A phenylalanine on a β-strand, with acidic residues all around, is the landmark of this site on a clan AA aspartic protease from Actinomycetes. The binder is a helical protein of 81 residues. All structures here are computed, and effects on binding are judged from those models rather than measured.

Target: MLRLTAVEVGFFEDYEDDETLEVGIAGVDGAGVRRSFSIQRSTYEPDEQEVRSGMDSYCVSTEQGFTVYGCLRGVRLTGALLTLEFTAEDAEILDVPTPVEVDLNGSGVDDVNLSGRLREILDWGAPEKRPRLIGLSAAGPPSDQ

Starting binder: FDLIKALREVSLEFYYLFRKRVKKVFKEEGLYEEARKGNPELRLARPPLEKNIFEKLKEEYPEAYEKIVEEFKKLKEEAEQ

Computed backbone of the complex, before any changes:
Amino acid sequence: MLRLTAVEVGFFEDYEDDETLEVGIAGVDGAGVRRSFSIQRSTYEPDEQEVRSGMDSYCVSTEQGFTVYGCLRGVRLTGALLTLEFTAEDAEILDVPTPVEVDLNGSGVDDVNLSGRLREILDWGAPEKRPRLIGLSAAGPPSDQ
Amino acid sequence: FDLIKALREVSLEFYYLFRKRVKKVFKEEGLYEEARKGNPELRLARPPLEKNIFEKLKEEYPEAYEKIVEEFKKLKEEAEQ
Repeated sequence: MLRLTAVEVGFFEDYEDDETLEVGIAGVDGAGVRRSFSIQRSTYEPDEQEVRSGMDSYCVSTEQGFTVYGCLRGVRLTGALLTLEFTAEDAEILDVPTPVEVDLNGSGVDDVNLSGRLREILDWGAPEKRPRLIGLSAAGPPSDQ
Repeated sequence: FDLIKALREVSLEFYYLFRKRVKKVFKEEGLYEEARKGNPELRLARPPLEKNIFEKLKEEYPEAYEKIVEEFKKLKEEAEQ
């Protein structure tokens, strides 16, 4: 298990050049070591080449440059605590302990907006690659009602 | 200059701005349409599994790589002003 205090959360949308939706999360551990995660999907449906290559889901990239598609088993947001649960195999490829817990207090991020962005990215693509989503609101305006 | 190591130390917003600079170099070097057509080996966003595009560019397109390093340094100087 890895526990981070968030120092930066970013939302990036690019419909023209990269054609991606992205959430970036950066935090520091108890020793002050920075770790970061980029969670992305395309804005378009994967084509046949992408499906054959396994690029038919969101992907997660780390600050070290590792990337895995469809690597999350679960994502939980409870209060200001974001939990990313990877499969053991994919966590090893990403060189990250699982789960990763991110304390969002002090980051200034709107947790309803984060919830919606994450659901929009993660609840997409190959059904078997979609993680369980717990505590995430529906996509759209900041309203979980 | 070790671009990959330097990129590990920048903010998320810096990296996002840097990706836009890389796309300009891709357009200048004639690589943009190949990346846009979904060639996984040229993707900067949503890259292939365990593939680092900058390693590929350094090996196969060294002139484009050099321009990209220059853009990183320019952006870093702008951010530090």

Each variant makes substitutions in the template, meaning the best binder so far.

Problem. Binder Leu12 packs against target Glu8, Phe12, Gly24, Ile25 and Ala26, and its backbone hydrogen-bonds to Glu8. Would you regret ordering L12F?

Solution. Probably; predicted binding gets worse, and the template stays. The variant cannot be placed reliably on the target. A rigid ring may fit poorly where leucine lies snugly against the strands.

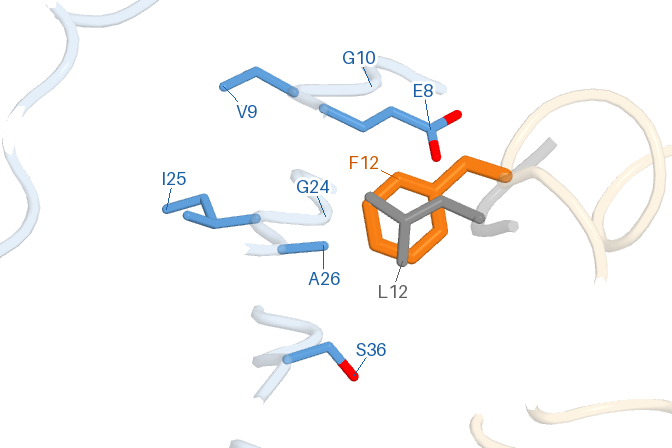
L12F beside target Glu8, Gly24, Ile25 and Ala26, with the old side chain gray, the new one orange and target residues blue. Each close-up shows one of several predicted models, with close polar atoms joined by dashes; the discussion ignores those that don't recur across predictions.

Problem. L12I alters the same leucine, while R43K replaces an arginine that pairs with target Glu50 and rests on Met55. What happens to binding?

Solution. Predicted binding deteriorates sharply, and no convincing complex forms. Isoleucine's branch near the backbone may spoil the fit, or lysine may pair less well; the two cannot be separated.

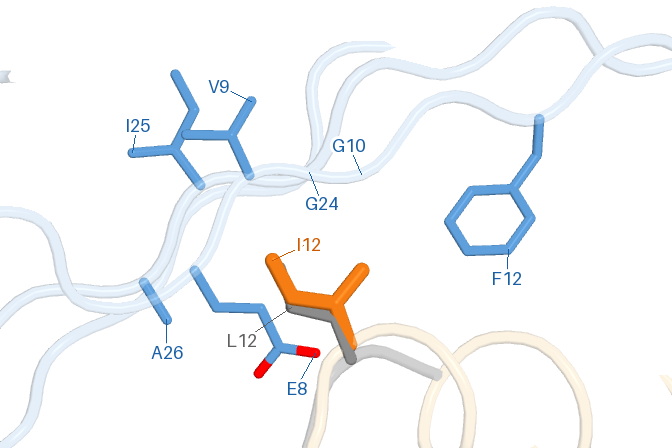
L12I with target Glu8, Phe12, Gly24, Ile25 and Ala26.

Problem. Binder Arg19 forms salt bridges with target Asp18 and Glu22, and binder Tyr32 grazes target Asp17. Does the R19K, Y32Q variant bind more tightly than the template?

Solution. No, it is predicted to bind less tightly, and its placement is uncertain. Lysine keeps the charge but may span the acids less well than arginine's broad guanidinium, though Y32Q could also contribute.

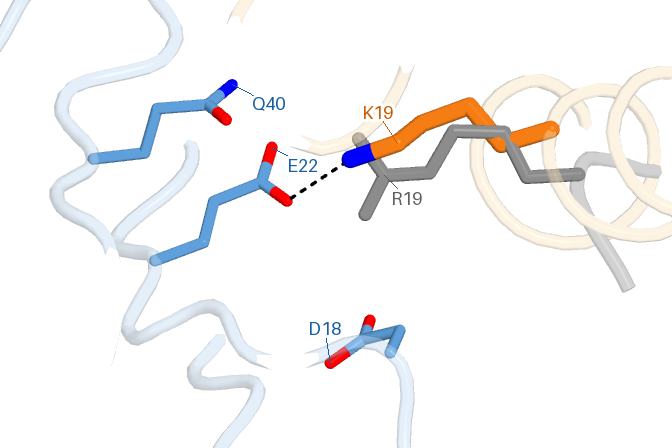
R19K with target Asp18, Glu22 and Gln40.

Problem. Binder Tyr15 has no lasting contact with the target. Does Y15R undermine what the template does well?

Solution. No, it builds on it, with a large predicted gain, and becomes the template. Arg15 only brushes target Thr62 and Glu63, but binder Tyr16 gains a hydrogen bond to target Asp14, and binder Lys23 to the backbone of target Asp18. Added positive charge plausibly suits this acidic surface.

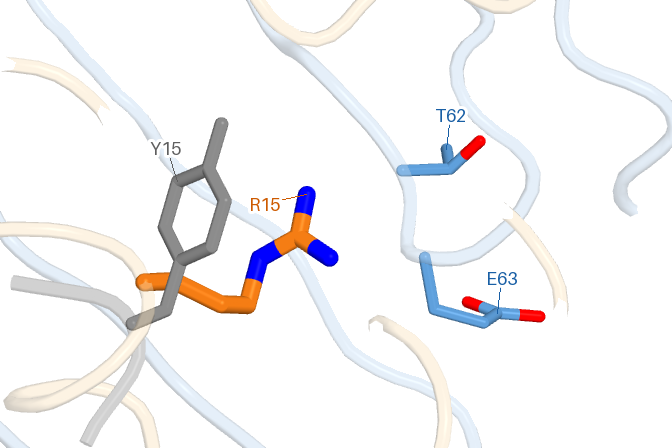
Y15R with target Thr62 and Glu63.

Problem. Binder Arg8 lies against target Glu63, binder Pro47 against target Cys59 and Thr67, and binder Glu50 packs and hydrogen-bonds with that threonine. How does the R8S, P47K, E50D variant compare in affinity?

Solution. It is predicted to outperform the template, and all three substitutions carry forward. Ser8 still touches target Glu63, Lys47 meets target Tyr69, and Asp50 keeps the hydrogen bond. Binder Glu13 gains a backbone hydrogen bond to target Glu8, while binder Arg46 loses its bonds to target Ser42 and Met55. The binder may seat better overall, but no single substitution can be credited.

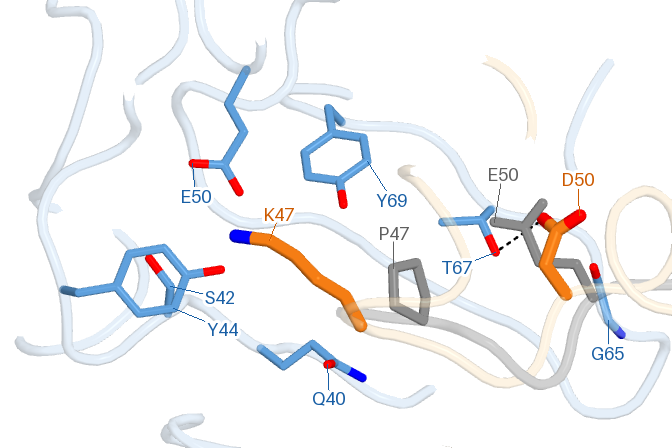
P47K and E50D with target Ser42, Gly65, Thr67 and Tyr69.

Problem. L12P replaces the leucine lying by target Phe12, and K24E a lysine with no regular target contact. Would you regret ordering this pair?

Solution. Probably; modelled binding gets worse. Pro12 keeps most of the packing, but binder positions 12 and 13 lose their backbone hydrogen bonds to target Glu8, perhaps because proline has no amide hydrogen and constrains the chain. Glu24 also brings a like charge near target Asp17.

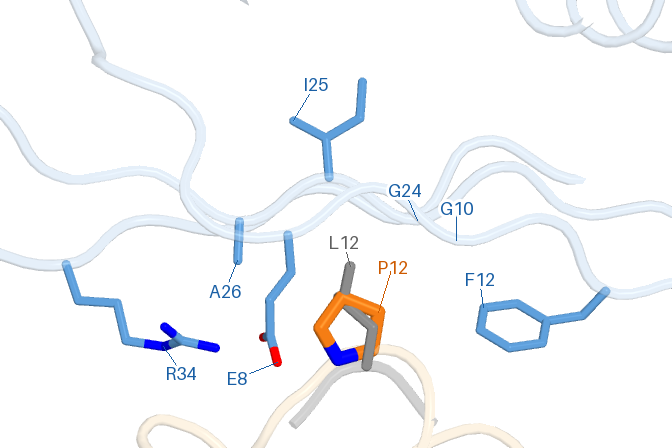
L12P with target Glu8, Phe12, Gly24, Ile25 and Ala26.

Problem. Binder Lys73 sits on the last helix, clear of the target. What happens to binding with K73E?

Solution. Predicted binding stays level, and the template is kept. Glu73 is also out of contact, which probably explains the tolerance, although binder Glu13 loses its backbone bond to target Glu8.

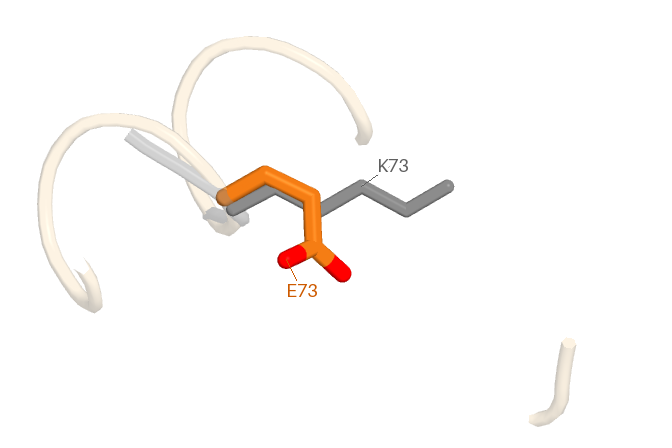
K73E, with no target residue near enough to draw.

Problem. Binder Ile4 touches target Gln64, binder Leu12 occupies its strand patch, and binder Asn39 has no stable partner. Does the I4Y, L12P, N39K variant bind more tightly?

Solution. No, far less tightly in the prediction. Tyr4 adds contact with target Gly65, and Lys39 finds no partner. The backbone bonds to target Glu8 vanish again, and binder Arg46 trades target Glu50 for Glu19. Proline is a likely contributor, though it is not tested alone.

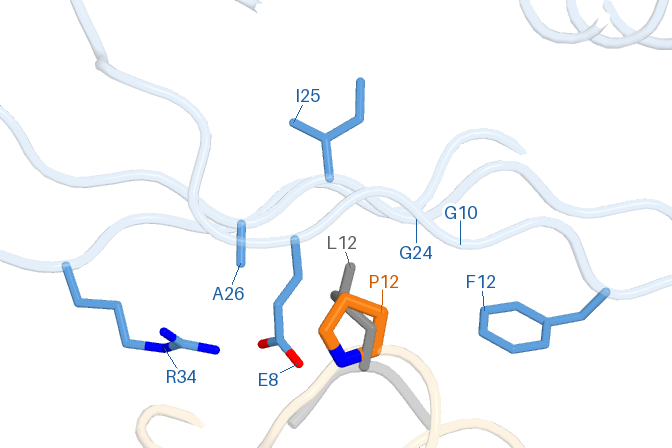
L12P in this variant, with target Glu8, Phe12, Gly24 and Arg34.

Problem. Binder Arg19 bridges target Asp18 and Glu22, binder Arg43 now bonds with target Asp47 and Gln49, and binder Leu44 rests on target Met55. Do R19Y, R43I and L44I together undermine the template?

Solution. Yes, severely, according to the model. Tyr19 and Ile44 lose touch with the target, while Ile43 packs on target Gln49, Glu50 and Met55 without polar bonds. Removing both arginines from an acidic face is the likeliest cost.

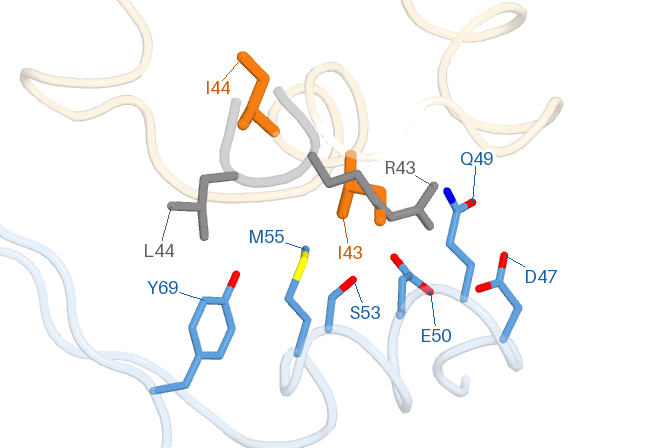
R43I and L44I with target Asp47, Gln49, Glu50 and Met55.

Problem. Binder Glu13 packs on target Phe12 and bonds through its backbone to target Glu8; binder Arg19 holds target Asp18 and Glu22. How does the E13D, R19T variant compare in affinity?

Solution. It is predicted to fall short. Asp13 only skims its partners, Thr19 reaches none, and binder Tyr16 lets go of target Asp14. Binder Lys20 picks up target Asp18, but this apparently cannot offset the shortened side chains.

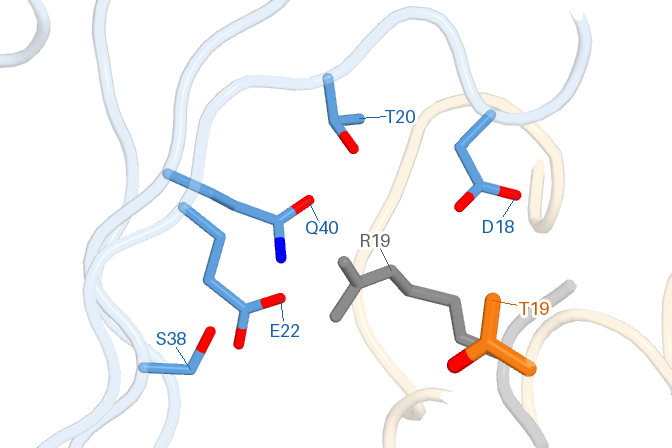
R19T with target Asp18, Thr20 and Glu22.

Problem. Binder Ser11 grazes target Glu8 and Arg34, and binder Arg15 now bonds to the backbone of target Thr62. Binder Tyr16 packs on target Phe12, Asp14 and Asp18, hydrogen-bonding to Asp14. Would you regret ordering S11P, R15L and Y16D together?

Solution. Very probably; predicted binding gets far worse, with no dependable docked arrangement. The variant gives up a positive charge, swaps a ring for an acid among acids, and stiffens a loop. Any of these could hurt.

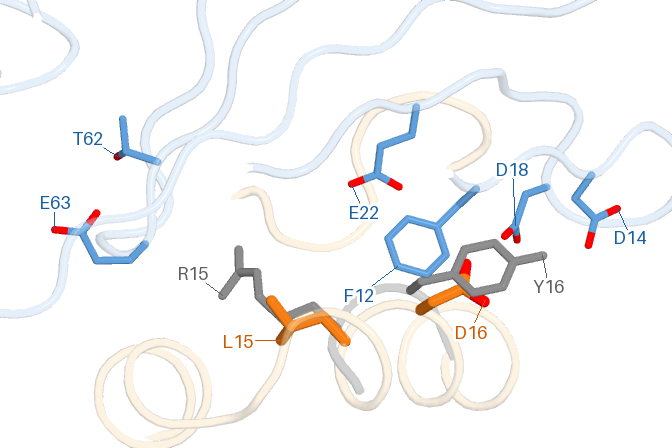
Y16D and R15L with target Phe12, Asp14, Asp18, Thr62 and Glu63.

Problem. R19P alone replaces the helical arginine paired with target Asp18 and Glu22. What happens to binding?

Solution. Predicted binding deteriorates greatly, and the model settles on no clear complex. Proline cannot form the salt bridges and probably distorts the helix too.

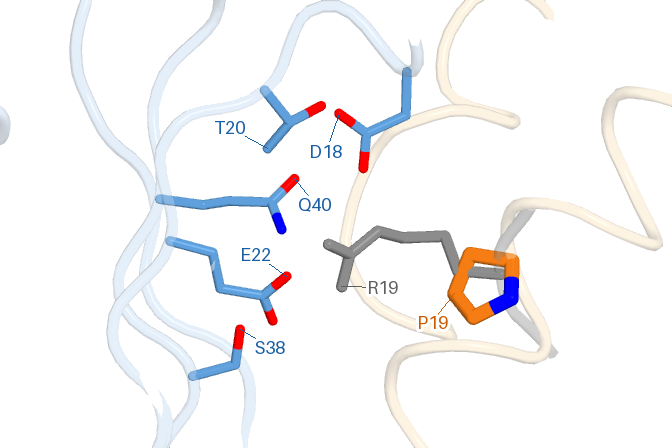
R19P with target Asp18, Thr20 and Glu22.

Problem. Binder Glu77, near the end of the chain, does not engage the target. Does the E77A variant bind more tightly?

Solution. No, about as tightly in the model, so the template stands. Ala77 makes no contact either, and the position seems too remote to matter.

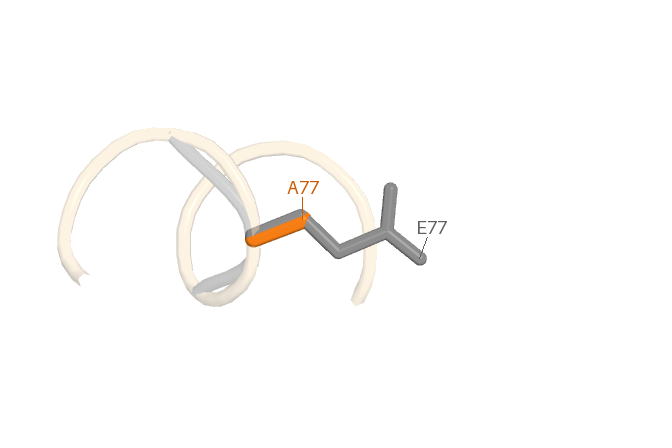
E77A, with no target residue close enough to show.

Problem. Binder Asp50, in a loop, hydrogen-bonds to target Thr67. Does D50L undermine the template?

Solution. Yes, the predicted loss is large. Leu50 packs on the threonine but cannot hydrogen-bond through its side chain, and binder Val10 loses its backbone bond to target Arg34. Since glutamate and aspartate both bond here, a polar acceptor seems to matter more than hydrophobic contact.

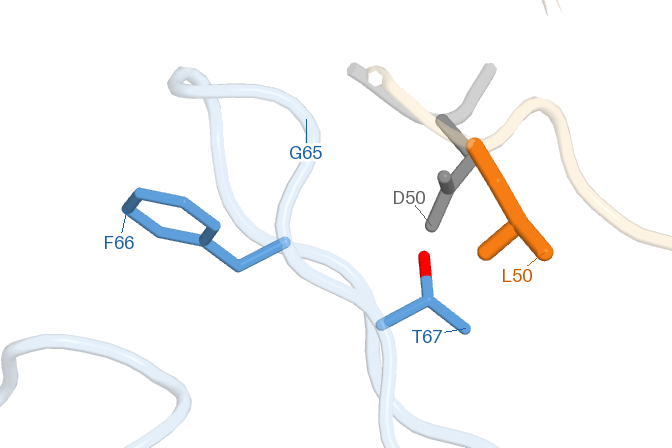
D50L with target Gly65, Phe66 and Thr67.

Problem. L12M replaces the leucine beside target Glu8 and Phe12, and L44I the one on target Met55. How does this variant compare in affinity?

Solution. It is predicted to match the template closely and is not adopted. Met12 keeps leucine's packing and backbone bond and extends to target Ser36 and Ser38, while Ile44 loses contact. Flexible methionine apparently fits where a ring or an early branch may not.

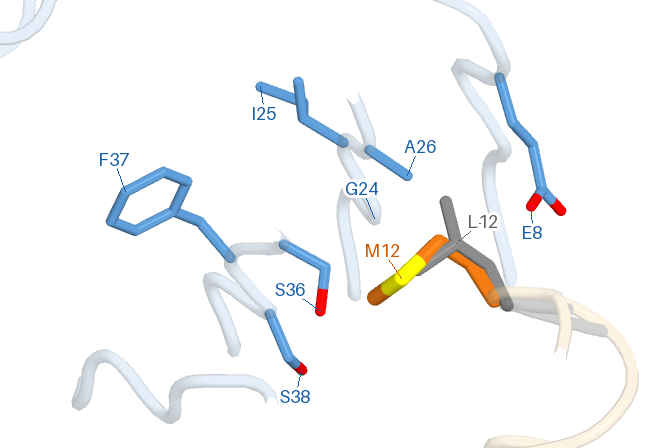
L12M with target Glu8, Gly24, Ala26, Ser36 and Ser38.

Problem. Binder Arg46 forms a salt bridge with target Glu50, and binder Ile53 has no consistent target contact. Would you regret ordering R46M with I53G?

Solution. No, predicted binding improves, and this becomes the template. Neither new residue holds the target, but binder Lys20 and Lys23 engage target Asp17, and binder Arg43 pairs with target Glu50. The binder may reseat, though the contacts do not reveal which substitution helps or why.

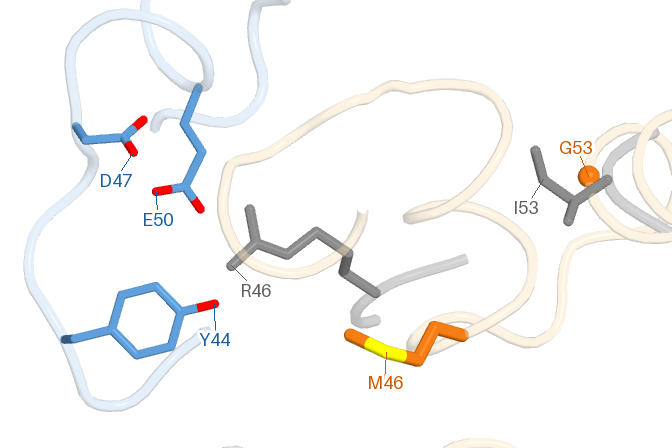
R46M and I53G with target Tyr44, Asp47 and Glu50.

Problem. Binder Ile4 touches target Gln64, and binder Leu44 now packs on target Met55 and Thr67. What happens to binding with I4L and L44K?

Solution. Predicted binding stays level, and the template is retained. Leu4 loses contact, while Lys44 keeps target Met55. Salt bridges to target Asp17 give way as binder Lys23 pairs with target Glu19, so the changes may roughly cancel.

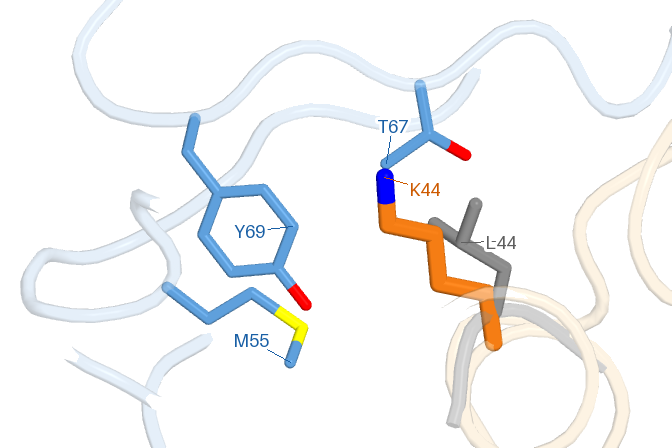
L44K with target Met55, Thr67 and Tyr69.

The best design carries R8S, Y15R, R46M, P47K, E50D and I53G. It is predicted to bind far better than the starting binder, with a confidently modelled interface.

Final binder: FDLIKALSEVSLEFRYLFRKRVKKVFKEEGLYEEARKGNPELRLAMKPLDKNGFEKLKEEYPEAYEKIVEEFKKLKEEAEQ

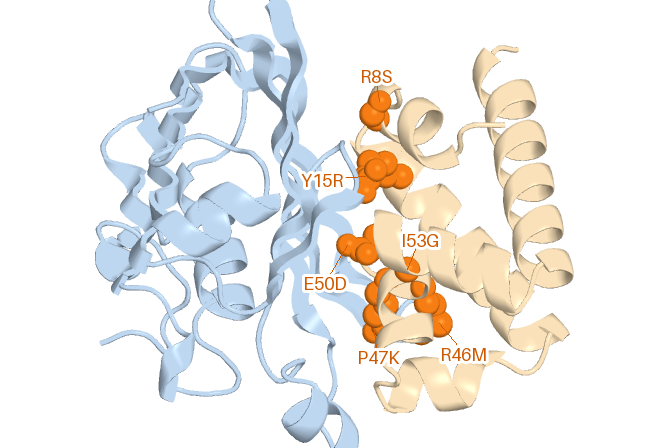
The final complex, with the target pale blue, the binder pale orange and side chains that differ from the start as orange spheres.

The predictions favor leucine, or possibly methionine, at binder position 12, with its backbone bonded to target Glu8. Beside it, binder Glu13 and Tyr16 cover target Phe12. They favor positive side chains toward the acids: binder Arg19 for target Asp18 and Glu22, Lys20 and Lys23 for the Asp14 to Asp17 stretch, and Arg43 for target Glu50. Arginine at binder position 15 helps despite lacking a steady contact in the final model, whereas binder Arg46 appears dispensable.

Binder position 50 is best given a hydrogen-bond acceptor such as aspartate for target Thr67, and binder Lys47 ends up bonded to target Thr20 and Ser42. The models argue against phenylalanine at binder position 12, proline at 12 or 19, leucine at 50, and probably new acids facing the target's acidic loop.